# Reading an antibody interface with an IclR-type helix-turn-helix protein

Our target is a bacterial HTH iclR-type domain-containing protein: MTFPHEPYAVAQLAMSQLKSAIYLLLKDAKSVGMKNSEIGRALGIYTGHVEHEGHISRTLLSIMEAEGVVEQNKETKLWSLKKI

Our starting binder is an antibody Fv: VH: QVQLVQSGAEVKKPGASVKVSCKASGYTFTNSNINWMRQAPGQGLEWMGWIYPKKDYPKYADKFQGRVTFTLDTSISTAYMELSRLRSDDTAVYYCAREVLGIQGFDYWGQGTLVTVSS VL: DVVMTQSPLSLPVTLGQPASISCRSSQSLLAYYGIIFLHWYLQKPGQSPQLLIYKASNRFSGVPDRFSGSGSGTDFTLKISRVEAEDVGVYYCMQDLYEPLTFGQGTKLEIK

Backbone model:
Amino acid sequence: MTFPHEPYAVAQLAMSQLKSAIYLLLKDAKSVGMKNSEIGRALGIYTGHVEHEGHISRTLLSIMEAEGVVEQNKETKLWSLKKI
Amino acid sequence: QVQLVQSGAEVKKPGASVKVSCKASGYTFTNSNINWMRQAPGQGLEWMGWIYPKKDYPKYADKFQGRVTFTLDTSISTAYMELSRLRSDDTAVYYCAREVLGIQGFDYWGQGTLVTVSS
Amino acid sequence: DVVMTQSPLSLPVTLGQPASISCRSSQSLLAYYGIIFLHWYLQKPGQSPQLLIYKASNRFSGVPDRFSGSGSGTDFTLKISRVEAEDVGVYYCMQDLYEPLTFGQGTKLEIK
């Protein structure tokens, strides 16, 4: 029985699990990579605001990019795991 | 039910080629990578490479580069492995296996195809 | 290439007794977000390999709860709490963090 009295702790776990899901999805995609919309749809998080359905995965990818985990090819817009 | 059914055993002479098929059913074929492994008699498992069916994009282990080709026929959910310039030490059971989305392990394997190379 | 080293290579076990198999990797298999790219397979006599444990400690669907996996980094263990006759075969660890994907040499489990 662990009742987080801090929604903060719950949110950090949720963020970690979402990043983990994106990581595993990109691992499956190998060096081919995936578009943000493909990632969002594969994880069932391509939803919300009309015209901005990809914002959840895009924000997570941006965070992961800043962490040095993922990178985006600027010409193809494909996301992949950062080399090395 | 996920199933990978491979083509039957083959006997080949050195210098020939062999093409092994792997027919998938029970899942959306283009959503999972297919990996190829082999196992020489009495030996362990050796990874040969993978193919990403969504983009028809293969990757080969360096040891097999130049001798192996992975192809697909997505209309019949089938992957193929062709190994050329066969030698006696290519005698092995060849396996296809599905790479589990999000897990990375191989959850379903074909039944194996024995390829015997003898002069 | 990442070298996967199993011990023991031969494991005779009395029916109903526990068994433990070690797997060591030459590089850490712990990735970002705590993901571990180490899996265990059983190849029963005359059969193709079947997945037992994925990502070090997760039992695959249909695998009995007497099987458990543990470890992180470079050292991993597969345990069978009470060996049954159907557990006979060769156990392989495999890593898929780095290409080429590599397997351990195998541990042959036999009933004494």

The site has a helical face, where the target's Ser20, Tyr23 and Leu24 meet CDR-L1. Next comes a charged stretch, with Lys27, Asp28 and Lys30, which runs into a loop where Val32 meets CDR-H2. Binder residues carry a VH or VL label throughout, and numbering is sequential along each chain.

Every structure and outcome here is a computed prediction, untested by experiment. Each round makes one or more swaps in the baseline, meaning the best design so far.

## Around the Lys30 and Val32 loop

We begin with VH Y52W, at a CDR-H2 tyrosine that rests against the target's Ala29 and Val32. The predicted consequence for complex formation is a loss. No reliable pose emerges, so we can only suspect that the larger ring fits poorly against this loop.

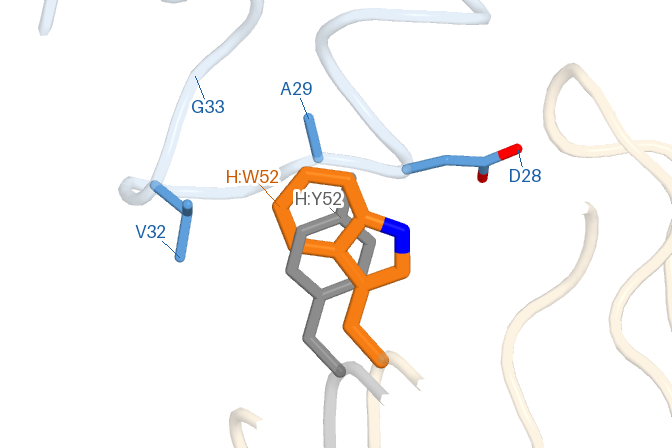
VH Y52W near Ala29 and Val32, with the old side chain in gray, the new one in orange and target residues in blue. Here and below, any dashes link polar atoms that lie close in one sampled model; the description keeps to bonds found in a majority of the models.

Round two combines VH K55F, VL A31Y and VL F37Q. The lysine touches the target's Val32, the alanine touches Tyr23, and the phenylalanine spans Tyr23, Leu24 and Lys27. With these swaps, modelled binding appears greatly diminished. There is no dependable structure to inspect. Crowding or lost nonpolar contact could be responsible, but we cannot single out one swap.

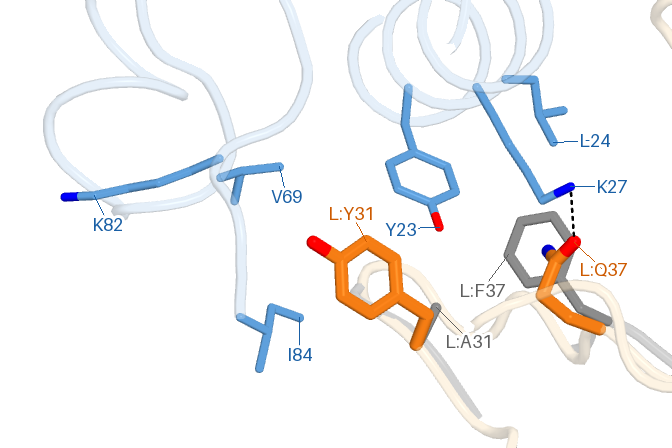
VL F37Q and VL A31Y, with target residues including Tyr23, Leu24 and Lys27.

Round three is VL L101Y, at a CDR-L3 leucine that makes no consistent contact with the target. The short version: likely better binding, as computed. The tyrosine forms a hydrogen bond with the target's Lys30, presumably because its length and hydroxyl offer a partner that leucine cannot. This swap joins the baseline.

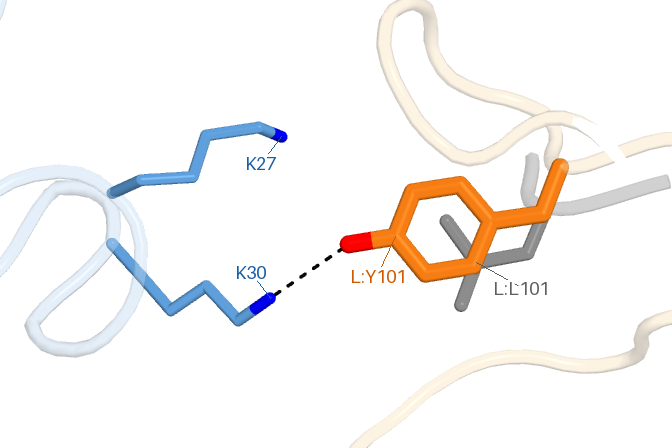
VL L101Y with the target's Lys27 and Lys30.

In round four we have VH I103S in CDR-H3, where the isoleucine has no regular partner on the target. Adding it is expected to make binding no different, and it is not kept. The serine's backbone hydrogen-bonds to the target's Asp28, while VH Gln104 loses contact with Lys27. Those changes may offset each other.

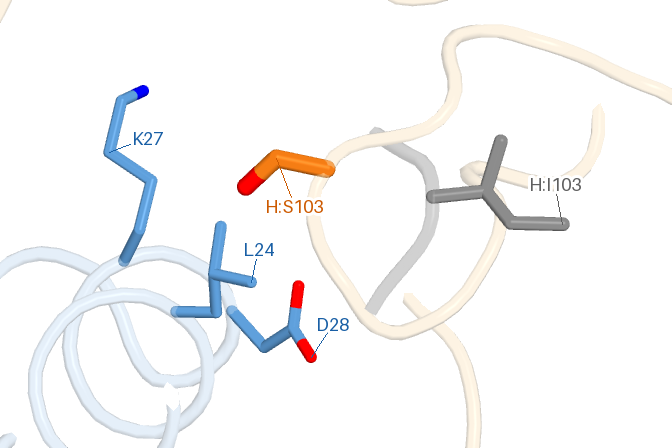
VH I103S with the target's Leu24, Lys27 and Asp28.

Round five, VH Y57K, replaces a tyrosine lying against the target's Val32. This probably makes no difference to predicted binding, so the baseline stands. Lysine touches Val32 too, which suggests that its hydrocarbon stem can stand in for the ring.

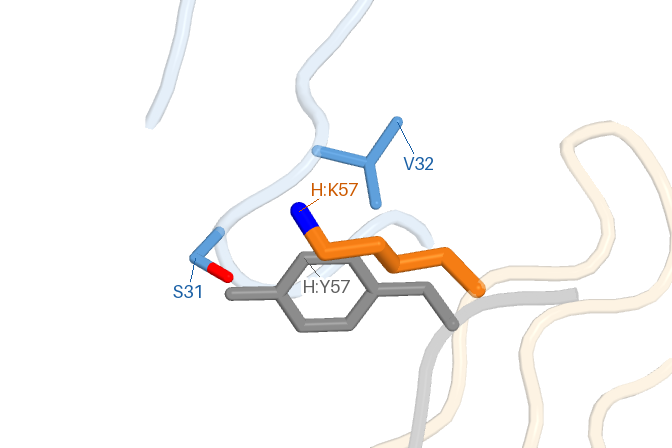
VH Y57K beside the target's Ser31 and Val32.

## Asp28, Lys27 and their surroundings

Round six is VH L101D, at the CDR-H3 leucine that leans on the target's Asp28. For complex formation, the computed result is a loss. VL Leu97 picks up contact with the target's Ile84, but the new aspartate sits close to Asp28, and repulsion between the two carboxylates is the likely cost.

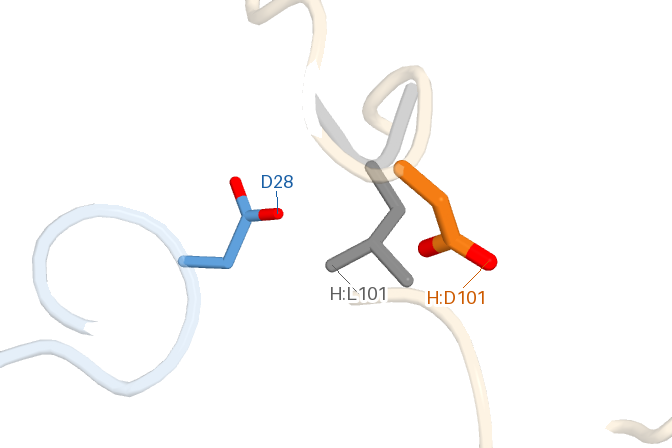
VH L101D next to the target's Asp28.

Round seven takes us to CDR-L3 with VL D96T. This aspartate hydrogen-bonds through its backbone to the target's Lys27. With threonine present, predicted binding appears diminished. The backbone bond survives, VH Leu101 shifts from Asp28 to Leu24, and VH Gln104 also meets Leu24. Perhaps the aspartate's negative charge is useful near the target's lysines.

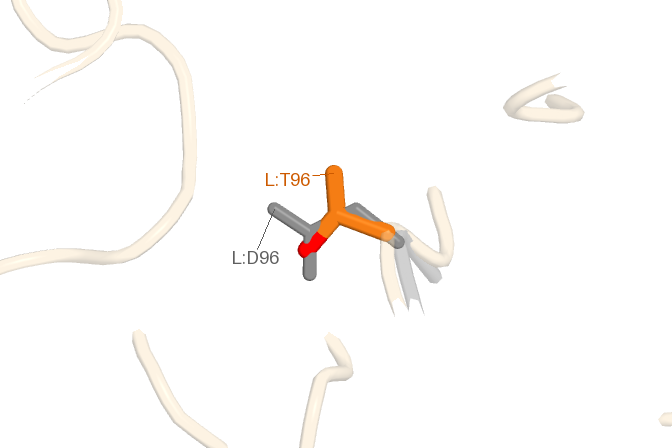
VL D96T, with no target residue near enough to be drawn.

Round eight brings VH W50E, VH Y57M and VL I35S. On the target, the tryptophan lies against Lys30, the tyrosine against Val32, and the isoleucine against Ser20, Tyr23 and Leu24. In short, we expect far worse binding. The complex cannot be placed with confidence. Stripping nonpolar surface from both ends of the site is a plausible cause, though the swaps' shares are unknown.

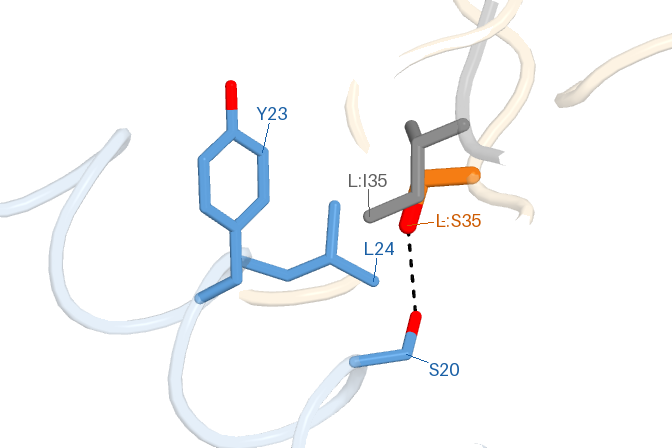
VL I35S with the target's Ser20, Tyr23 and Leu24.

Round nine groups VH G102P, VH Q104G and VL F37L. In the baseline, the glycine's backbone bonds to the target's Asp28, the glutamine touches Lys27, and the phenylalanine covers Tyr23, Leu24 and Lys27. Together the swaps should leave predicted binding about the same, and none is kept.

Both VH positions let go of the target, and the new leucine retains only Lys27. Meanwhile VH Leu101 gains Leu24 and VL Tyr101 hydrogen-bonds to Lys27, which may compensate.

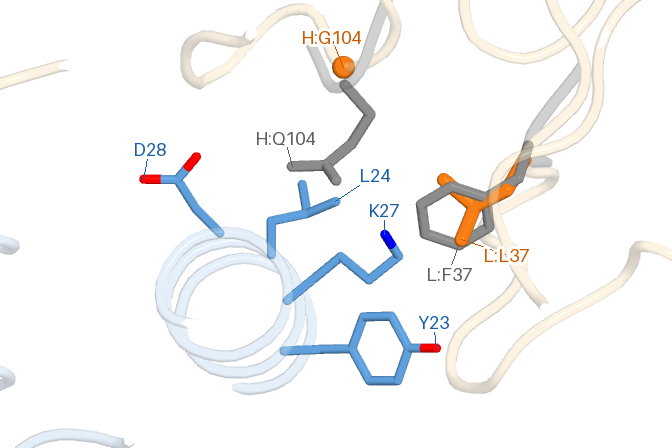
VL F37L and VH Q104G with the target's Tyr23, Leu24, Lys27 and Asp28.

Round ten is VL L97I, at a leucine that only grazes the target's Tyr23 and Lys27. It probably has no effect on modelled binding, so leucine stays. Isoleucine just brushes Lys27, and with so little contact, the side chain's branching seems to matter little.

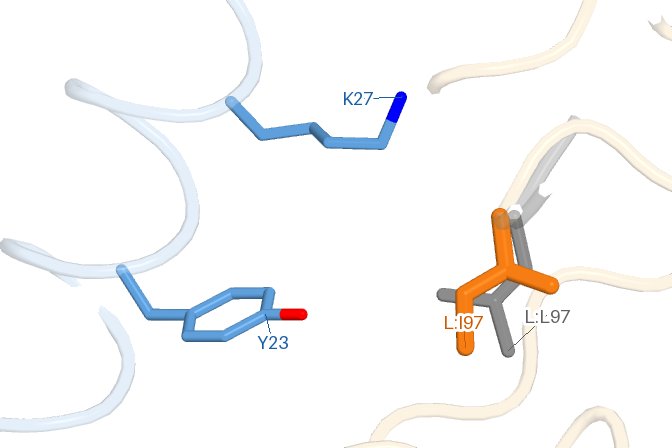
VL L97I near the target's Tyr23 and Lys27.

Round eleven, VH E99D, changes a glutamate that forms a salt bridge with the target's Lys30 while sitting near Asp28. The predicted effect on the complex is a loss. The salt bridge disappears and the like charge remains near Asp28. Elsewhere, VH Asn33 gains a hydrogen bond to Asp28 and VH Gln104 leaves Lys27. Aspartate, one methylene shorter, apparently cannot reach Lys30.

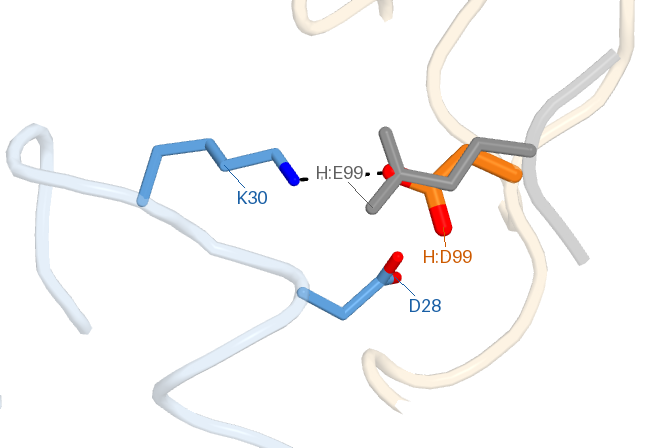
VH E99D with the target's Asp28 and Lys30.

Round twelve, VL D96G, returns to the aspartate whose backbone bonds to the target's Lys27. With glycine there, computed binding appears weakened. Again the backbone bond persists, so the contacts alone don't explain it. Since threonine and glycine both fall short, the aspartate side chain may supply useful charge or support the loop's shape.

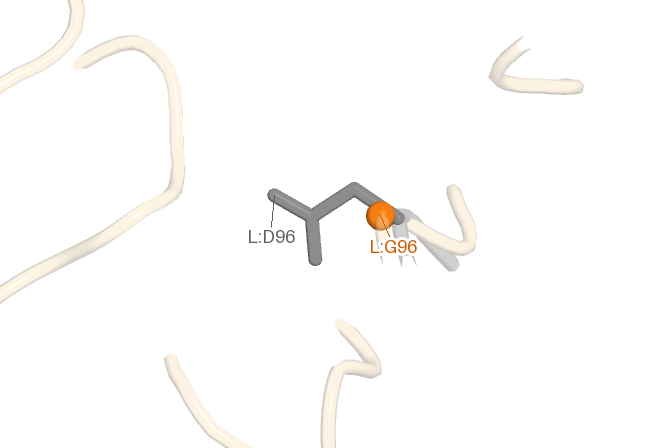
VL D96G, with no target residue within drawing range.

## The Tyr23 face and the CDR-H3 loop

Round thirteen combines VH N33Y, VL Y32S and VL Y33T. The asparagine bonds to the backbone of the target's Asp28. Both tyrosines rest on Tyr23 and Val69, and VL Tyr33 also reaches Lys19, Ser20 and Met64 and hydrogen-bonds to Glu67. The prediction in brief: likely worse binding. No trustworthy pose results. Losing two aromatic rings could explain it, but so could the added bulk in VH.

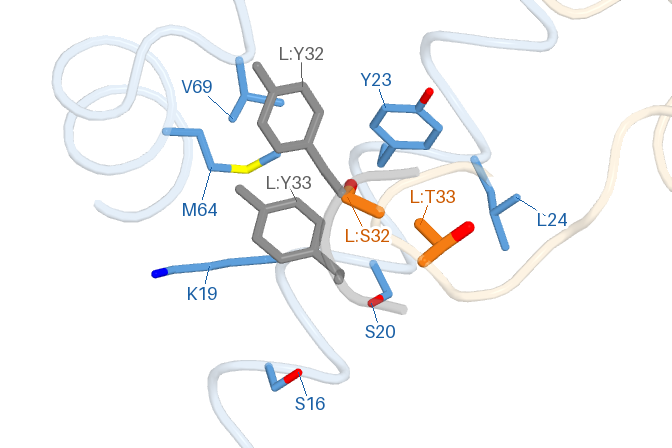
VL Y33T and VL Y32S, with target residues including Lys19, Tyr23, Met64 and Val69.

Round fourteen is VH G102Y, at the glycine whose backbone bonds to the target's Asp28. Adding it should leave modelled binding unchanged, and the baseline keeps glycine. The tyrosine settles against Leu25, possibly making up for the lost bond and for VH Leu101 coming away from Asp28.

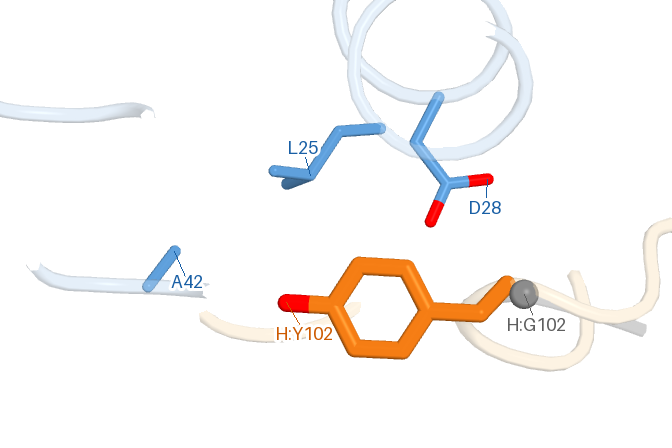
VH G102Y with the target's Leu25, Asp28 and Ala42.

Round fifteen puts together VH I103S, VL Y32H and VL F37L. The isoleucine has no stable contact, the tyrosine touches the target's Tyr23 and Val69, and the phenylalanine touches Tyr23, Leu24 and Lys27. This set probably improves binding, by the prediction, and all three swaps enter the baseline.

The serine's backbone bonds to Asp28, histidine keeps both of the tyrosine's partners, and leucine holds only Lys27. VL Leu97 gains Ile84, while VH Gln104 loses Lys27. The serine swap alone is neutral in round four, so the gain may come from the VL swaps or from the combination.

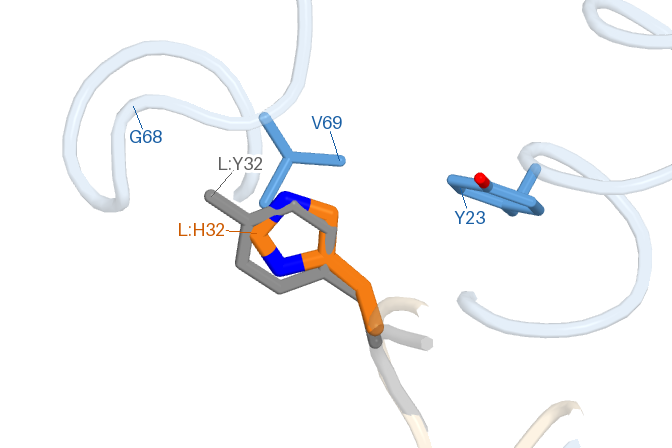
VL Y32H with the target's Tyr23, Gly68 and Val69.

Round sixteen is VH G102E, again at the glycine with the backbone bond to the target's Asp28. The expected consequence for binding is a loss. The bond is gone, and glutamate only skims Asp28. Tyrosine gives up that bond without a net penalty, so the negative charge is the likelier trouble.

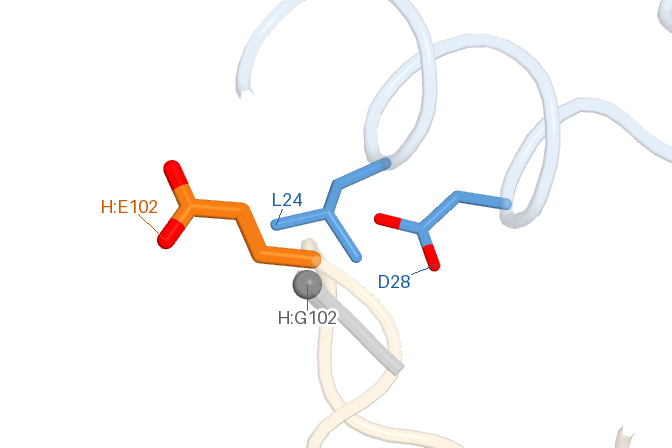
VH G102E near the target's Leu24 and Asp28.

Round seventeen, VH V100G, replaces a CDR-H3 valine in marginal contact with the target's Asp28. In its presence, predicted binding appears enhanced, and we keep it. Glycine is just as marginal, and VH Leu101 and VH Ser103 both lose their contacts with Asp28. The contacts don't account for the gain, though glycine may let the loop adopt a less strained shape.

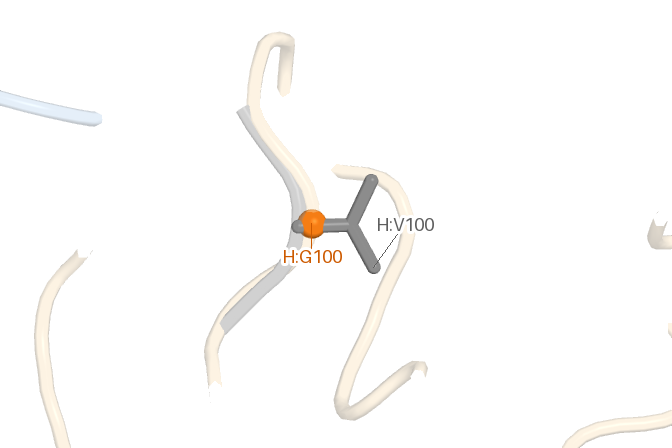
VH V100G, with no target residue close enough to show.

## The whole interface

The best design overall carries VH V100G and I103S with VL Y32H, F37L and L101Y. It is predicted to bind far better than the start, and its interface is modelled with confidence.

Here is its sequence: VH: QVQLVQSGAEVKKPGASVKVSCKASGYTFTNSNINWMRQAPGQGLEWMGWIYPKKDYPKYADKFQGRVTFTLDTSISTAYMELSRLRSDDTAVYYCAREGLGSQGFDYWGQGTLVTVSS VL: DVVMTQSPLSLPVTLGQPASISCRSSQSLLAHYGIILLHWYLQKPGQSPQLLIYKASNRFSGVPDRFSGSGSGTDFTLKISRVEAEDVGVYYCMQDLYEPYTFGQGTKLEIK

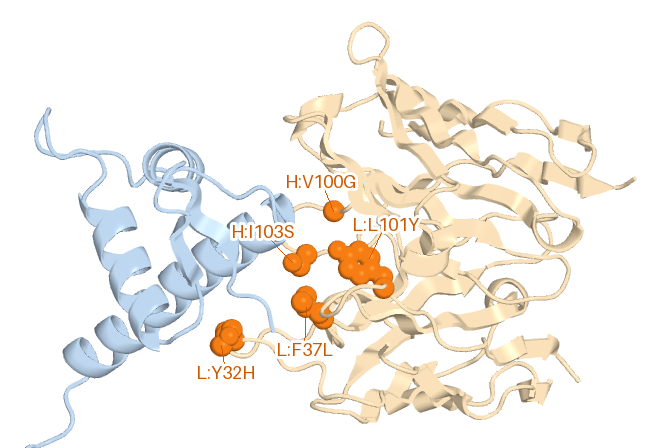
The final complex, with the target in pale blue, the binder in pale orange and side chains that differ from the start as orange spheres.

So what does this target want? On its Tyr23 face, the predictions favor rings and nonpolar side chains: VL Tyr33, which also bonds to Glu67, VL Ile35, and histidine or tyrosine at VL position 32. Leucine or phenylalanine serves at VL position 37. The evidence for all four comes from grouped swaps.

Around the target's Lys30, they favor a long acid at VH Glu99 and a hydrogen-bonding ring at VL Tyr101, with VH Trp50 lying against the lysine. Near Lys27, they favor keeping VL Asp96. At Val32, tyrosine is preferred to tryptophan at VH position 52, while VH position 57 accepts tyrosine or lysine.

Near the target's Asp28, the predictions favor glycine at VH position 100. They argue against new acids at VH positions 101 and 102, against shortening the glutamate that reaches Lys30, and, less certainly, against trading the large contact residues for small polar ones.